User: What is the target, and what is binding it?

Advisor: The target is an Hpt domain-containing protein from Eubacteriales, possibly just one domain of it. The binder is a nanobody (VHH) of 118 residues.

User: Here are the sequences.

Target: MSLYKFYRAIDGDFEAACRRFYNENMLQKFLIRFLDEPCCAELNDALGRHDRDAAIKAVHTLTGQARSFGFIRLEKKSAALLQALRGNRDEEITELRYEVTAEYIGIVQAIRSLASELGIFM

Starting nanobody: QVQLVQSGGGLVQAGGSLRLSCAASVRIGSRWVVGWYRQAPGKQRELVADILSPRLIDYADSGKGRFTISRDNAKNTVYLQMNRLKPEDTAVYYCHAISYNDPDDQAWGQGTQVTVSS

Co-folded model of the target and the binder:
């Protein structure tokens, strides 16, 4: 129930994520582990100091994680940001940075709610 | 490529205890779920216990209260302590490891027989 509610809240692909991670128990553990992933913070740090290569590396990692977890909107937005970075399209980078960060924050908040419902205190 | 080498197991009378060990060939840390599954003849393989971190442990109902999973990072090894064993615990026990970074790259131990006589 909690995982179903979580994936509905983020408009994600629950069945694909569950197949990817073999069962709900495993997916649940890895979702909570995702809270410790630094790639979104690293992306924003790299963008703030204009380090394009570091930003590409961070967003490439984030895109892969989003794909594995079935975070459909995050995957699309982060993949677009990756292409904009590779193409040096500054206006797109600015817009997509905001969209990626907003989606990521929403996912993190949803995972924290899931963890709270499960009695896991971070 | 992670490789898992199991040890422990064997024949024990009902009420006895066994400790299973699972040593990994590479460093496994907070990005790995390691667990134990078991398979009795004619039955499907079922989860016994798994661990990601001390706060993220699951036990199957069949062993809850009797089995304890633990992890020794210094030895790169995961243990399953099985107490108050019953004949129904008789099965081949398999260690399993799956990585957060690449869940398709998972490994199984070779299996060890646990036989509990009445």
């Amino acid at each position: 129930m909690s995982l179903y509610k979580f994936y509905r809240a983020i408009d994600g692909d629950f069945e694909a994520a569950c197949r990817r991670f073999y069962n709900e128990n495993m997916l649940q553990k890895f979702l909570i582990r995702f809270l410790d992933e630094p790639c979104c913070a690293e992306l924003n740090d790299a963008l703030g100091r204009h380090d394009r290569d570091a930003a590409i590396k961070a967003v490439h990692t984030l895109t892969g994680q989003a794909r594995s977890f079935g975070f459909i909107r995050l995957e699309k937005k982060s993949a677009a940001l990756l292409q904009a970075l590779r193409g040096n399209r500054d206006e797109e980078i600015t817009e997509l940075r905001y969209e990626v960060t907003a989606e990521y924050i929403g996912i993190v908040q949803a995972i924290r709610s899931l963890a709270s419902e499960l009695g896991i205190f971070m | 490529q992670v490789q898992l080498v199991q040890s422990g197991g064997g024949l024990v009378q009902a009420g006895g205890s066994l400790r299973l060990s699972c040593a990994a060939s590479v460093r496994i840390g907070s990005r790995w779920v390691v667990g134990w599954y078991r398979q009795a003849p004619g039955k499907q393989r079922e989860l016994v216990a798994d661990i990601l971190s001390p706060r993220l442990i699951d036990y199957a109902d069949s062993g809850k209260g009797r089995f304890t999973i633990s992890r020794d990072n210094a030895k790169n090894t995961v243990y399953l302590q099985m107490n108050r064993l019953k004949p129904e615990d008789t099965a081949v026990y398999y260690c399993h490891a799956i990585s957060y970074n690449d869940p398709d790259d998972q490994a199984w131990g070779q299996g060890t027989q646990v036989t509990v006589s009445s």

Where do they meet?

Advisor: On a mostly helical surface, where the target's M26, F30, I32 and F69 lie among the charged R20, K29, R33 and E37. All three CDR loops take part. Numbering runs sequentially along each chain, without an antibody scheme. Every structure and binding effect here is a computed estimate that experiments would need to confirm.

User: Call the best design so far the parent. Do R31S in CDR1 and I98M in CDR3 give better affinity than the parent has?

Advisor: No, poorer predicted affinity, so the parent stays. Binder R31 forms a salt bridge with target E37, and binder I98 rests against target Y22, M26 and F30. The variant has no reliable pose, so its contacts can't show which replacement is responsible.

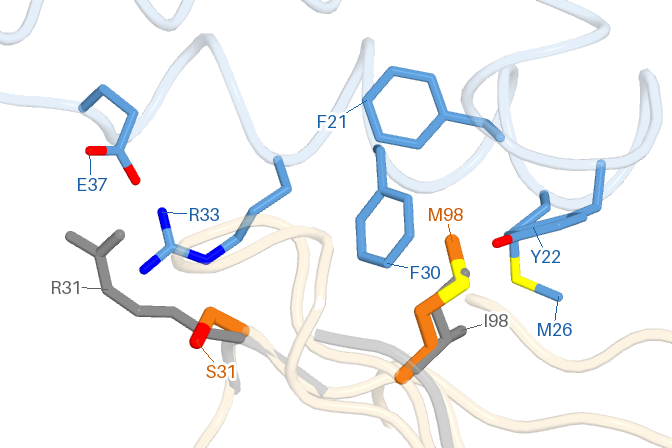
R31S and I98M, with the variant laid onto the parent's pose near target Y22, M26, F30, R33 and E37; old side chains are gray, new ones orange and target residues blue. Here and below, any dashes link polar atoms that lie close in one sampled model; the text counts only contacts that most of the models share.

User: Is the Y100F variant, in CDR3, a weaker or stronger partner?

Advisor: Stronger, the prediction says, and it becomes the parent. Either ring nestles among target F30, R33, F34, E37 and F69. Only the hydroxyl is removed, which suggests that this largely aromatic pocket prefers a nonpolar ring, perhaps because burying a hydroxyl means stripping away its water.

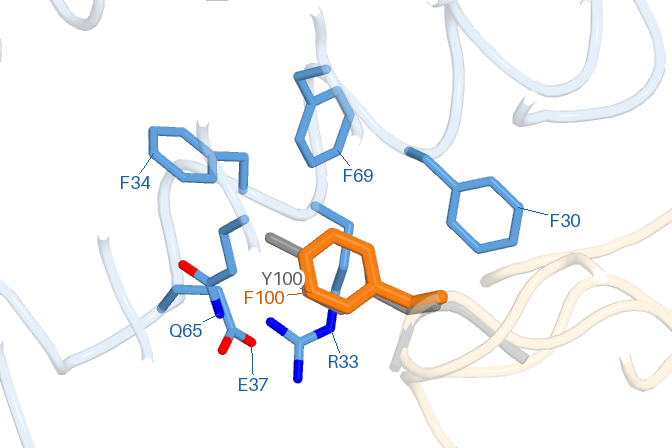
Y100F among target F30, R33, F34, E37, Q65 and F69.

User: How would binding shift with V33I in CDR1 and I98V in CDR3?

Advisor: It is predicted to strengthen, and both carry forward. Binder I33 keeps valine's contacts with target M26, K29 and F30. Binder V98 touches target Y22 as well as M26 and F30, and binder D102 gains a salt bridge to target R20. Enlarging one side chain while shrinking the other may improve the fit over this hydrophobic patch, but neither can take the credit alone.

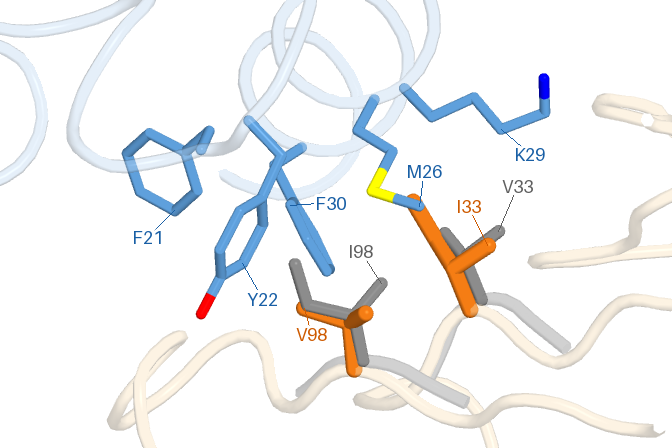
V33I and I98V beside target F21, Y22, M26, K29 and F30.

User: Does S30W in CDR1 improve affinity?

Advisor: No, predicted affinity is about equal, and the parent keeps serine. Both residues make a backbone hydrogen bond to target R33. The large indole finds no additional partner, which may be why it makes so little difference.

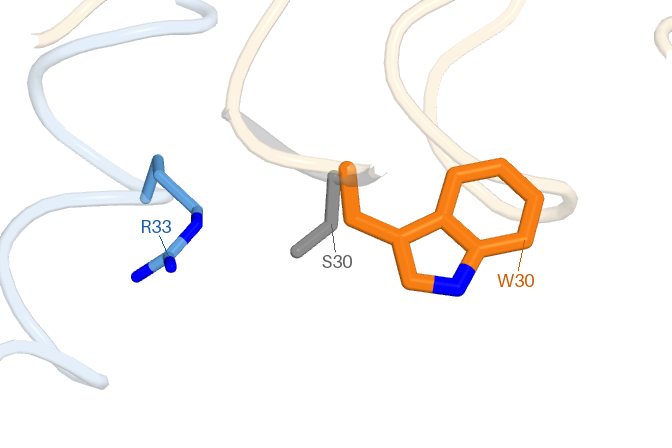
S30W beside target R33.

User: Is the R31N variant a weaker or stronger partner?

Advisor: Stronger, as modelled, making it the new parent. Binder R31 pairs with target E37 but also presses its positive charge close to target R33. Neutral asparagine gives up the salt bridge and hydrogen-bonds to R33. Trading repulsion for a hydrogen bond seems to be worth more than the lost charge pair.

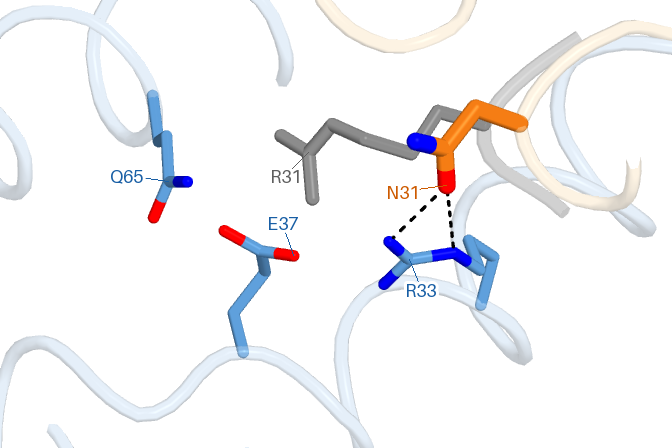
R31N near target R33, E37 and Q65.

User: How would binding respond to S99G and N101P in CDR3?

Advisor: It is expected to weaken, so neither is kept. Binder position 99 only grazes target F30 either way, while proline at 101 meets target Q65 where asparagine has no lasting contact. Despite some gains elsewhere, binder D102 and D104 lose their salt bridges to target R20, and binder D50 loses its hydrogen bond to target N25. Glycine and proline both alter backbone preferences, so the loop may settle differently.

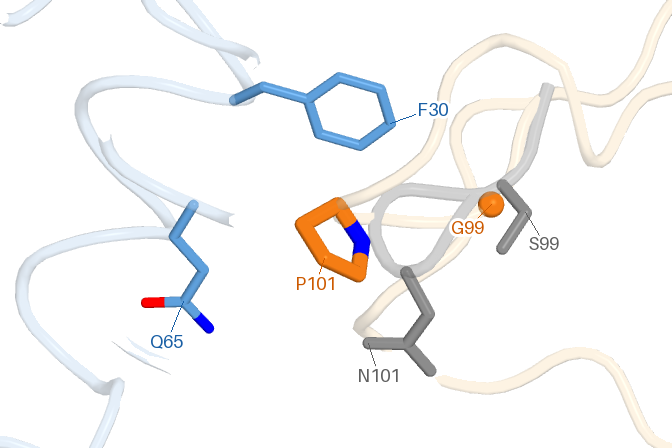
S99G and N101P near target F30 and Q65.

User: Do D50Q in CDR2 and S99Y in CDR3 give better affinity?

Advisor: No, far poorer predicted affinity, and the parent stands. Binder D50 hydrogen-bonds to target N25 and pairs with target K29, whereas glutamine merely brushes M26 and K29. Tyrosine at binder position 99 finds no stable partner. The pose shifts, with CDR2 reaching target D36 and binder I33 leaving target M26 and K29. Losing the aspartate's charge could explain this, though the bulky tyrosine may contribute.

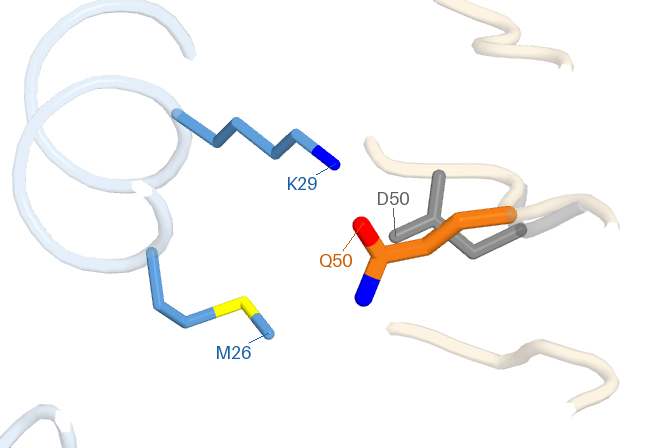
D50Q near target M26 and K29, with the old binder laid onto the new pose.

User: Is the variant with D50Y and, in CDR3, P103R a weaker or stronger partner?

Advisor: Much weaker, by prediction, so it is set aside. Besides removing the aspartate, it replaces binder P103, which lies against target R20 and F21 and makes a backbone hydrogen bond to target Y22. Arginine there might repel R20, but no dependable pose emerges to check that or to separate the replacements.

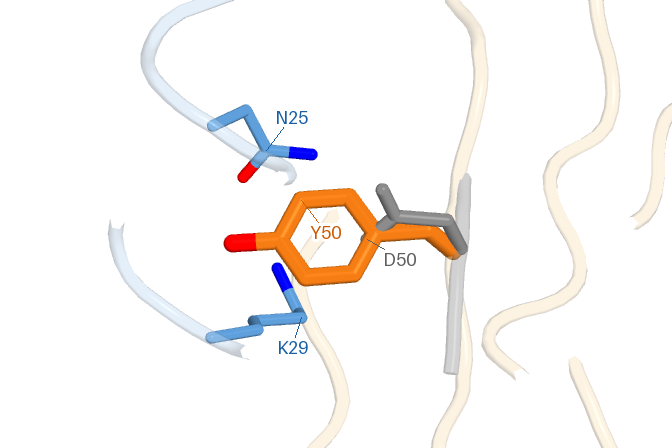
D50Y near target N25 and K29, with the variant laid onto the parent's pose.

User: How would binding shift with D58T in CDR2 and D104N in CDR3?

Advisor: It would probably strengthen, according to the prediction, and this design becomes the parent. Binder T58 exchanges a salt bridge with target K29 for hydrogen bonds to N25 and K29. Binder N104 only skims target Y22, and neither it nor binder D102 now pairs with target R20. Binder L52 gains contact with target R33. The lost salt bridges appear dispensable here, though either replacement could account for the gain.

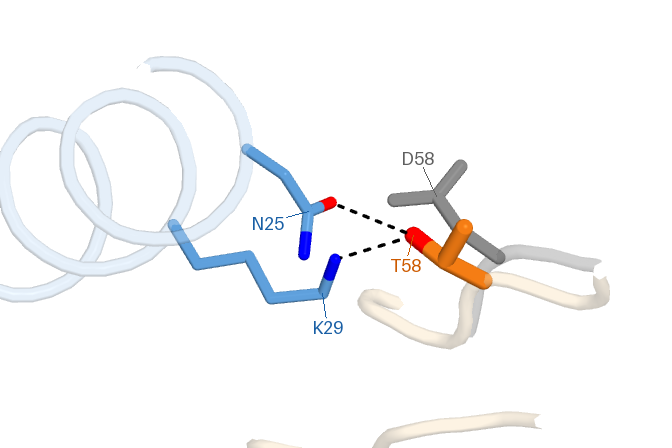
D58T beside target N25 and K29.

User: Does L56D in CDR2 give better affinity than the parent has?

Advisor: No, the computed affinity is far poorer, and leucine stays. Binder L56 lies against target K29, I32 and I120. Aspartate forms a salt bridge with K29 but leaves the isoleucines, and binder R55 loses its hydrogen bond to the backbone of target F121. A charge pair seems a poor substitute for well-fitted hydrophobic contact.

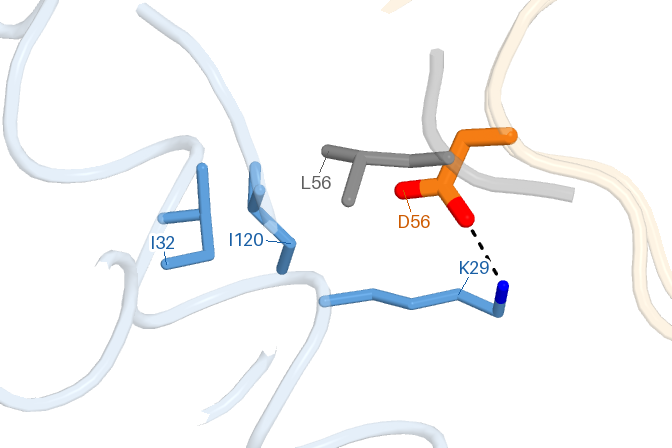
L56D near target K29, I32 and I120.

User: Is the variant with S30R and L56E a weaker or stronger partner?

Advisor: Weaker, the prediction indicates, so the parent holds. Binder R30 keeps the backbone bond to target R33 and adds a salt bridge to target D36, but brings like charge near R33. Binder E56 hardly reaches target K29 and I32 and loses I120. Repulsion and lost packing are both plausible costs.

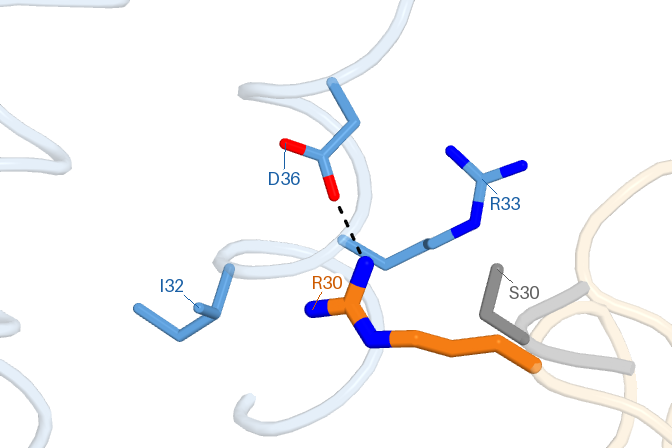
S30R near target I32, R33 and D36.

User: How would binding change with L52G in CDR2?

Advisor: It is predicted to weaken sharply, so it is not adopted. Binder L52 rests on target K29 and R33, whose long side chains offer nonpolar surface beneath their charged tips. Glycine makes no lasting contact, and the hydrogen bonds from binder S30 to target R33 and binder R55 to target F121 disappear. The leucine may brace its neighbours as well as fill space.

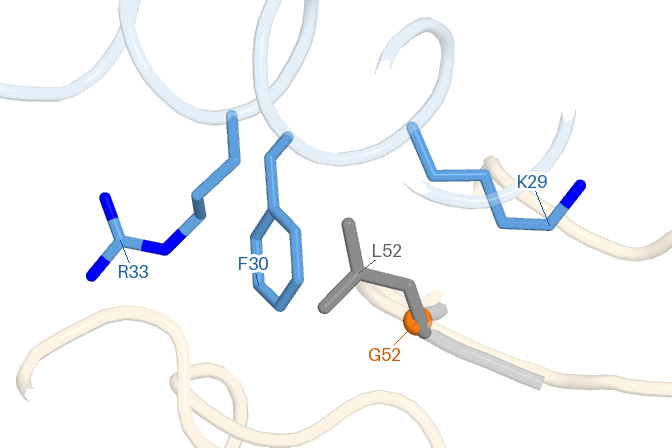
L52G near target K29, F30 and R33.

User: Does F100D improve affinity?

Advisor: No, predicted affinity is far poorer, and phenylalanine remains. Of the ring's packing partners, aspartate keeps only target F30, and it puts negative charge near target E37. Binder N31 also loses its bond to target R33. An underfilled pocket and repulsion probably act together.

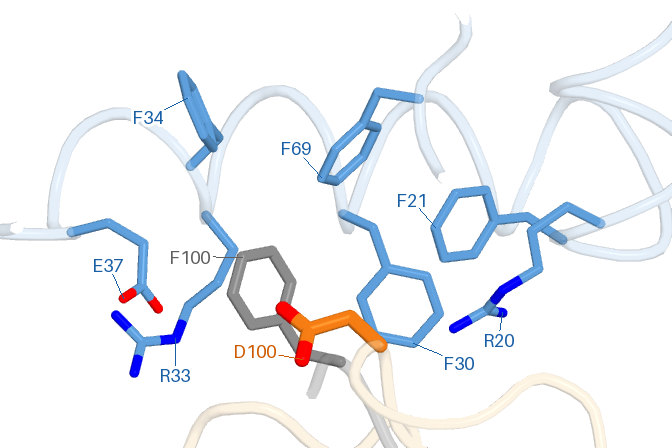
F100D near target F30, R33, F34, E37 and F69.

User: Is the variant with I33V and P103V a weaker or stronger partner?

Advisor: Weaker, as computed, and neither replacement is retained. Binder V33 touches the same target residues as isoleucine. Binder V103 keeps the backbone bond to target Y22 but lies against F21, Y22 and F30, leaving R20. Binder L56 also slips off target K29. These modest changes don't clearly explain the decline or assign it to one position.

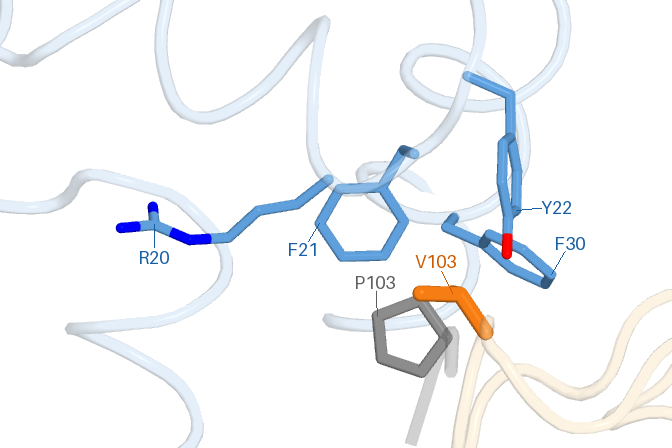
P103V among target R20, F21, Y22 and F30.

User: How would binding shift with P103A alone?

Advisor: It is expected to weaken, so proline stays. Alanine still touches target R20 and F21, but its backbone hydrogen bond goes to target S68 instead of Y22. Framework residue Y37 of the binder gains contacts, while binder V98 loses target Y22 and binder L56 loses target I120. Proline's rigid ring may hold CDR3 in a shape that seats the whole binder better.

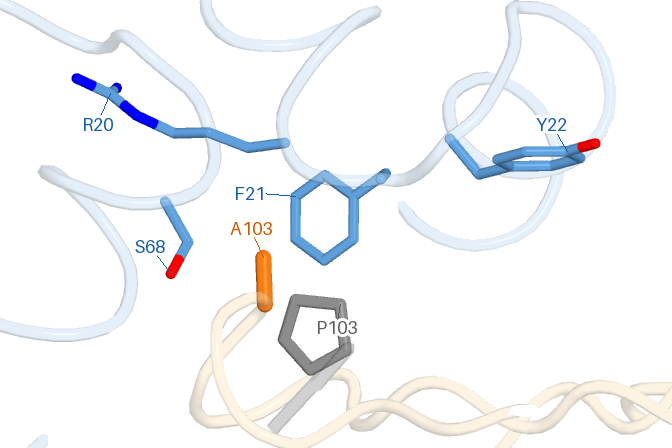
P103A near target R20, F21, Y22 and S68.

User: Does L56F give better affinity?

Advisor: No, far poorer modelled affinity, leaving the parent unchanged. Phenylalanine meets target K29, I32 and I120 just as leucine does, and binder L52 loses target R33. The contacts alone don't explain so large a drop. Together with the acidic replacements, it suggests that this spot needs leucine's size and shape as well as its hydrophobicity.

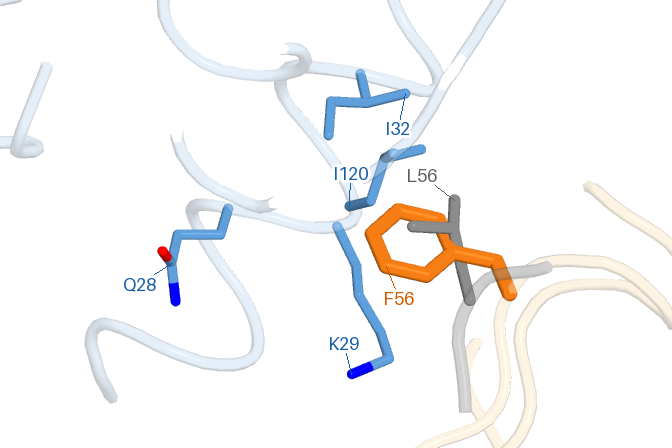
L56F near target Q28, K29, I32 and I120.

User: Is the variant with T58D and F100Y a weaker or stronger partner?

Advisor: Weaker in the prediction, so the parent is kept. Binder D58 regains its salt bridge to target K29 at the expense of threonine's hydrogen bonds. Binder Y100 hydrogen-bonds to target E37 and Q65, but binder S30 and L52 lose target R33. This agrees with the earlier preference for phenylalanine, although the effect at position 58 remains unseparated.

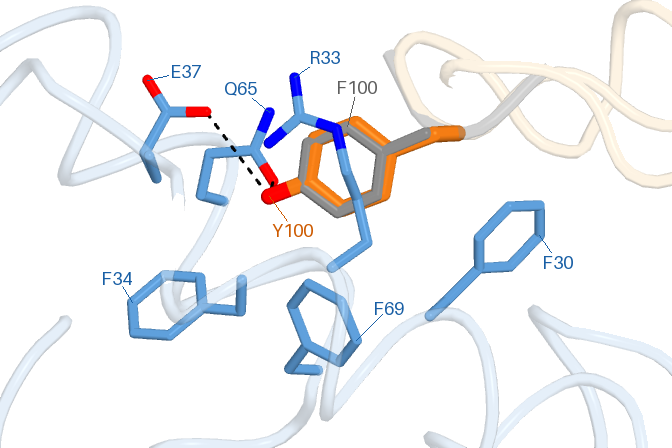
F100Y among target F30, R33, F34, E37, Q65 and F69.

User: Which design is best overall?

Advisor: The one carrying R31N, V33I, D58T, I98V, Y100F and D104N. It is predicted to bind far better than the starting nanobody, with a confidently modelled interface.

Its sequence: QVQLVQSGGGLVQAGGSLRLSCAASVRIGSNWIVGWYRQAPGKQRELVADILSPRLITYADSGKGRFTISRDNAKNTVYLQMNRLKPEDTAVYYCHAVSFNDPNDQAWGQGTQVTVSS

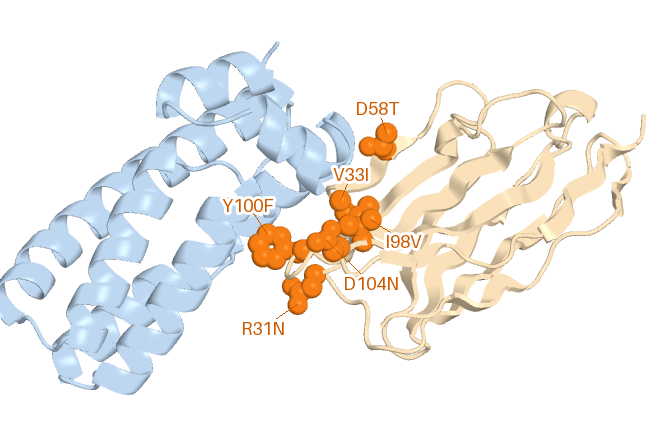
The whole final complex, with the target pale blue, the binder pale orange and side chains that differ from the start as orange spheres.

User: What does this target want from a binder?

Advisor: The predictions favor closely fitted nonpolar side chains. These are phenylalanine at binder position 100 in the pocket of target F30, F34 and F69, leucine at 52 against target K29 and R33, and leucine at 56 against target I32 and I120. Isoleucine at 33 and valine at 98 are favored as a pair over target M26 and F30, and proline at 103 beside target R20 and F21.

Around them, the predictions favor neutral asparagine at binder position 31 facing target R33. Aspartate at 50 and threonine at 58 engage target N25 and K29, though neither is tested by a single replacement.

They disfavor acids at binder positions 56 and 100, an aromatic ring at 56, glycine at 52, and arginine at 31 close to target R33. An added salt bridge or hydrogen bond is not expected to help when it costs the packing that holds the loops against the target.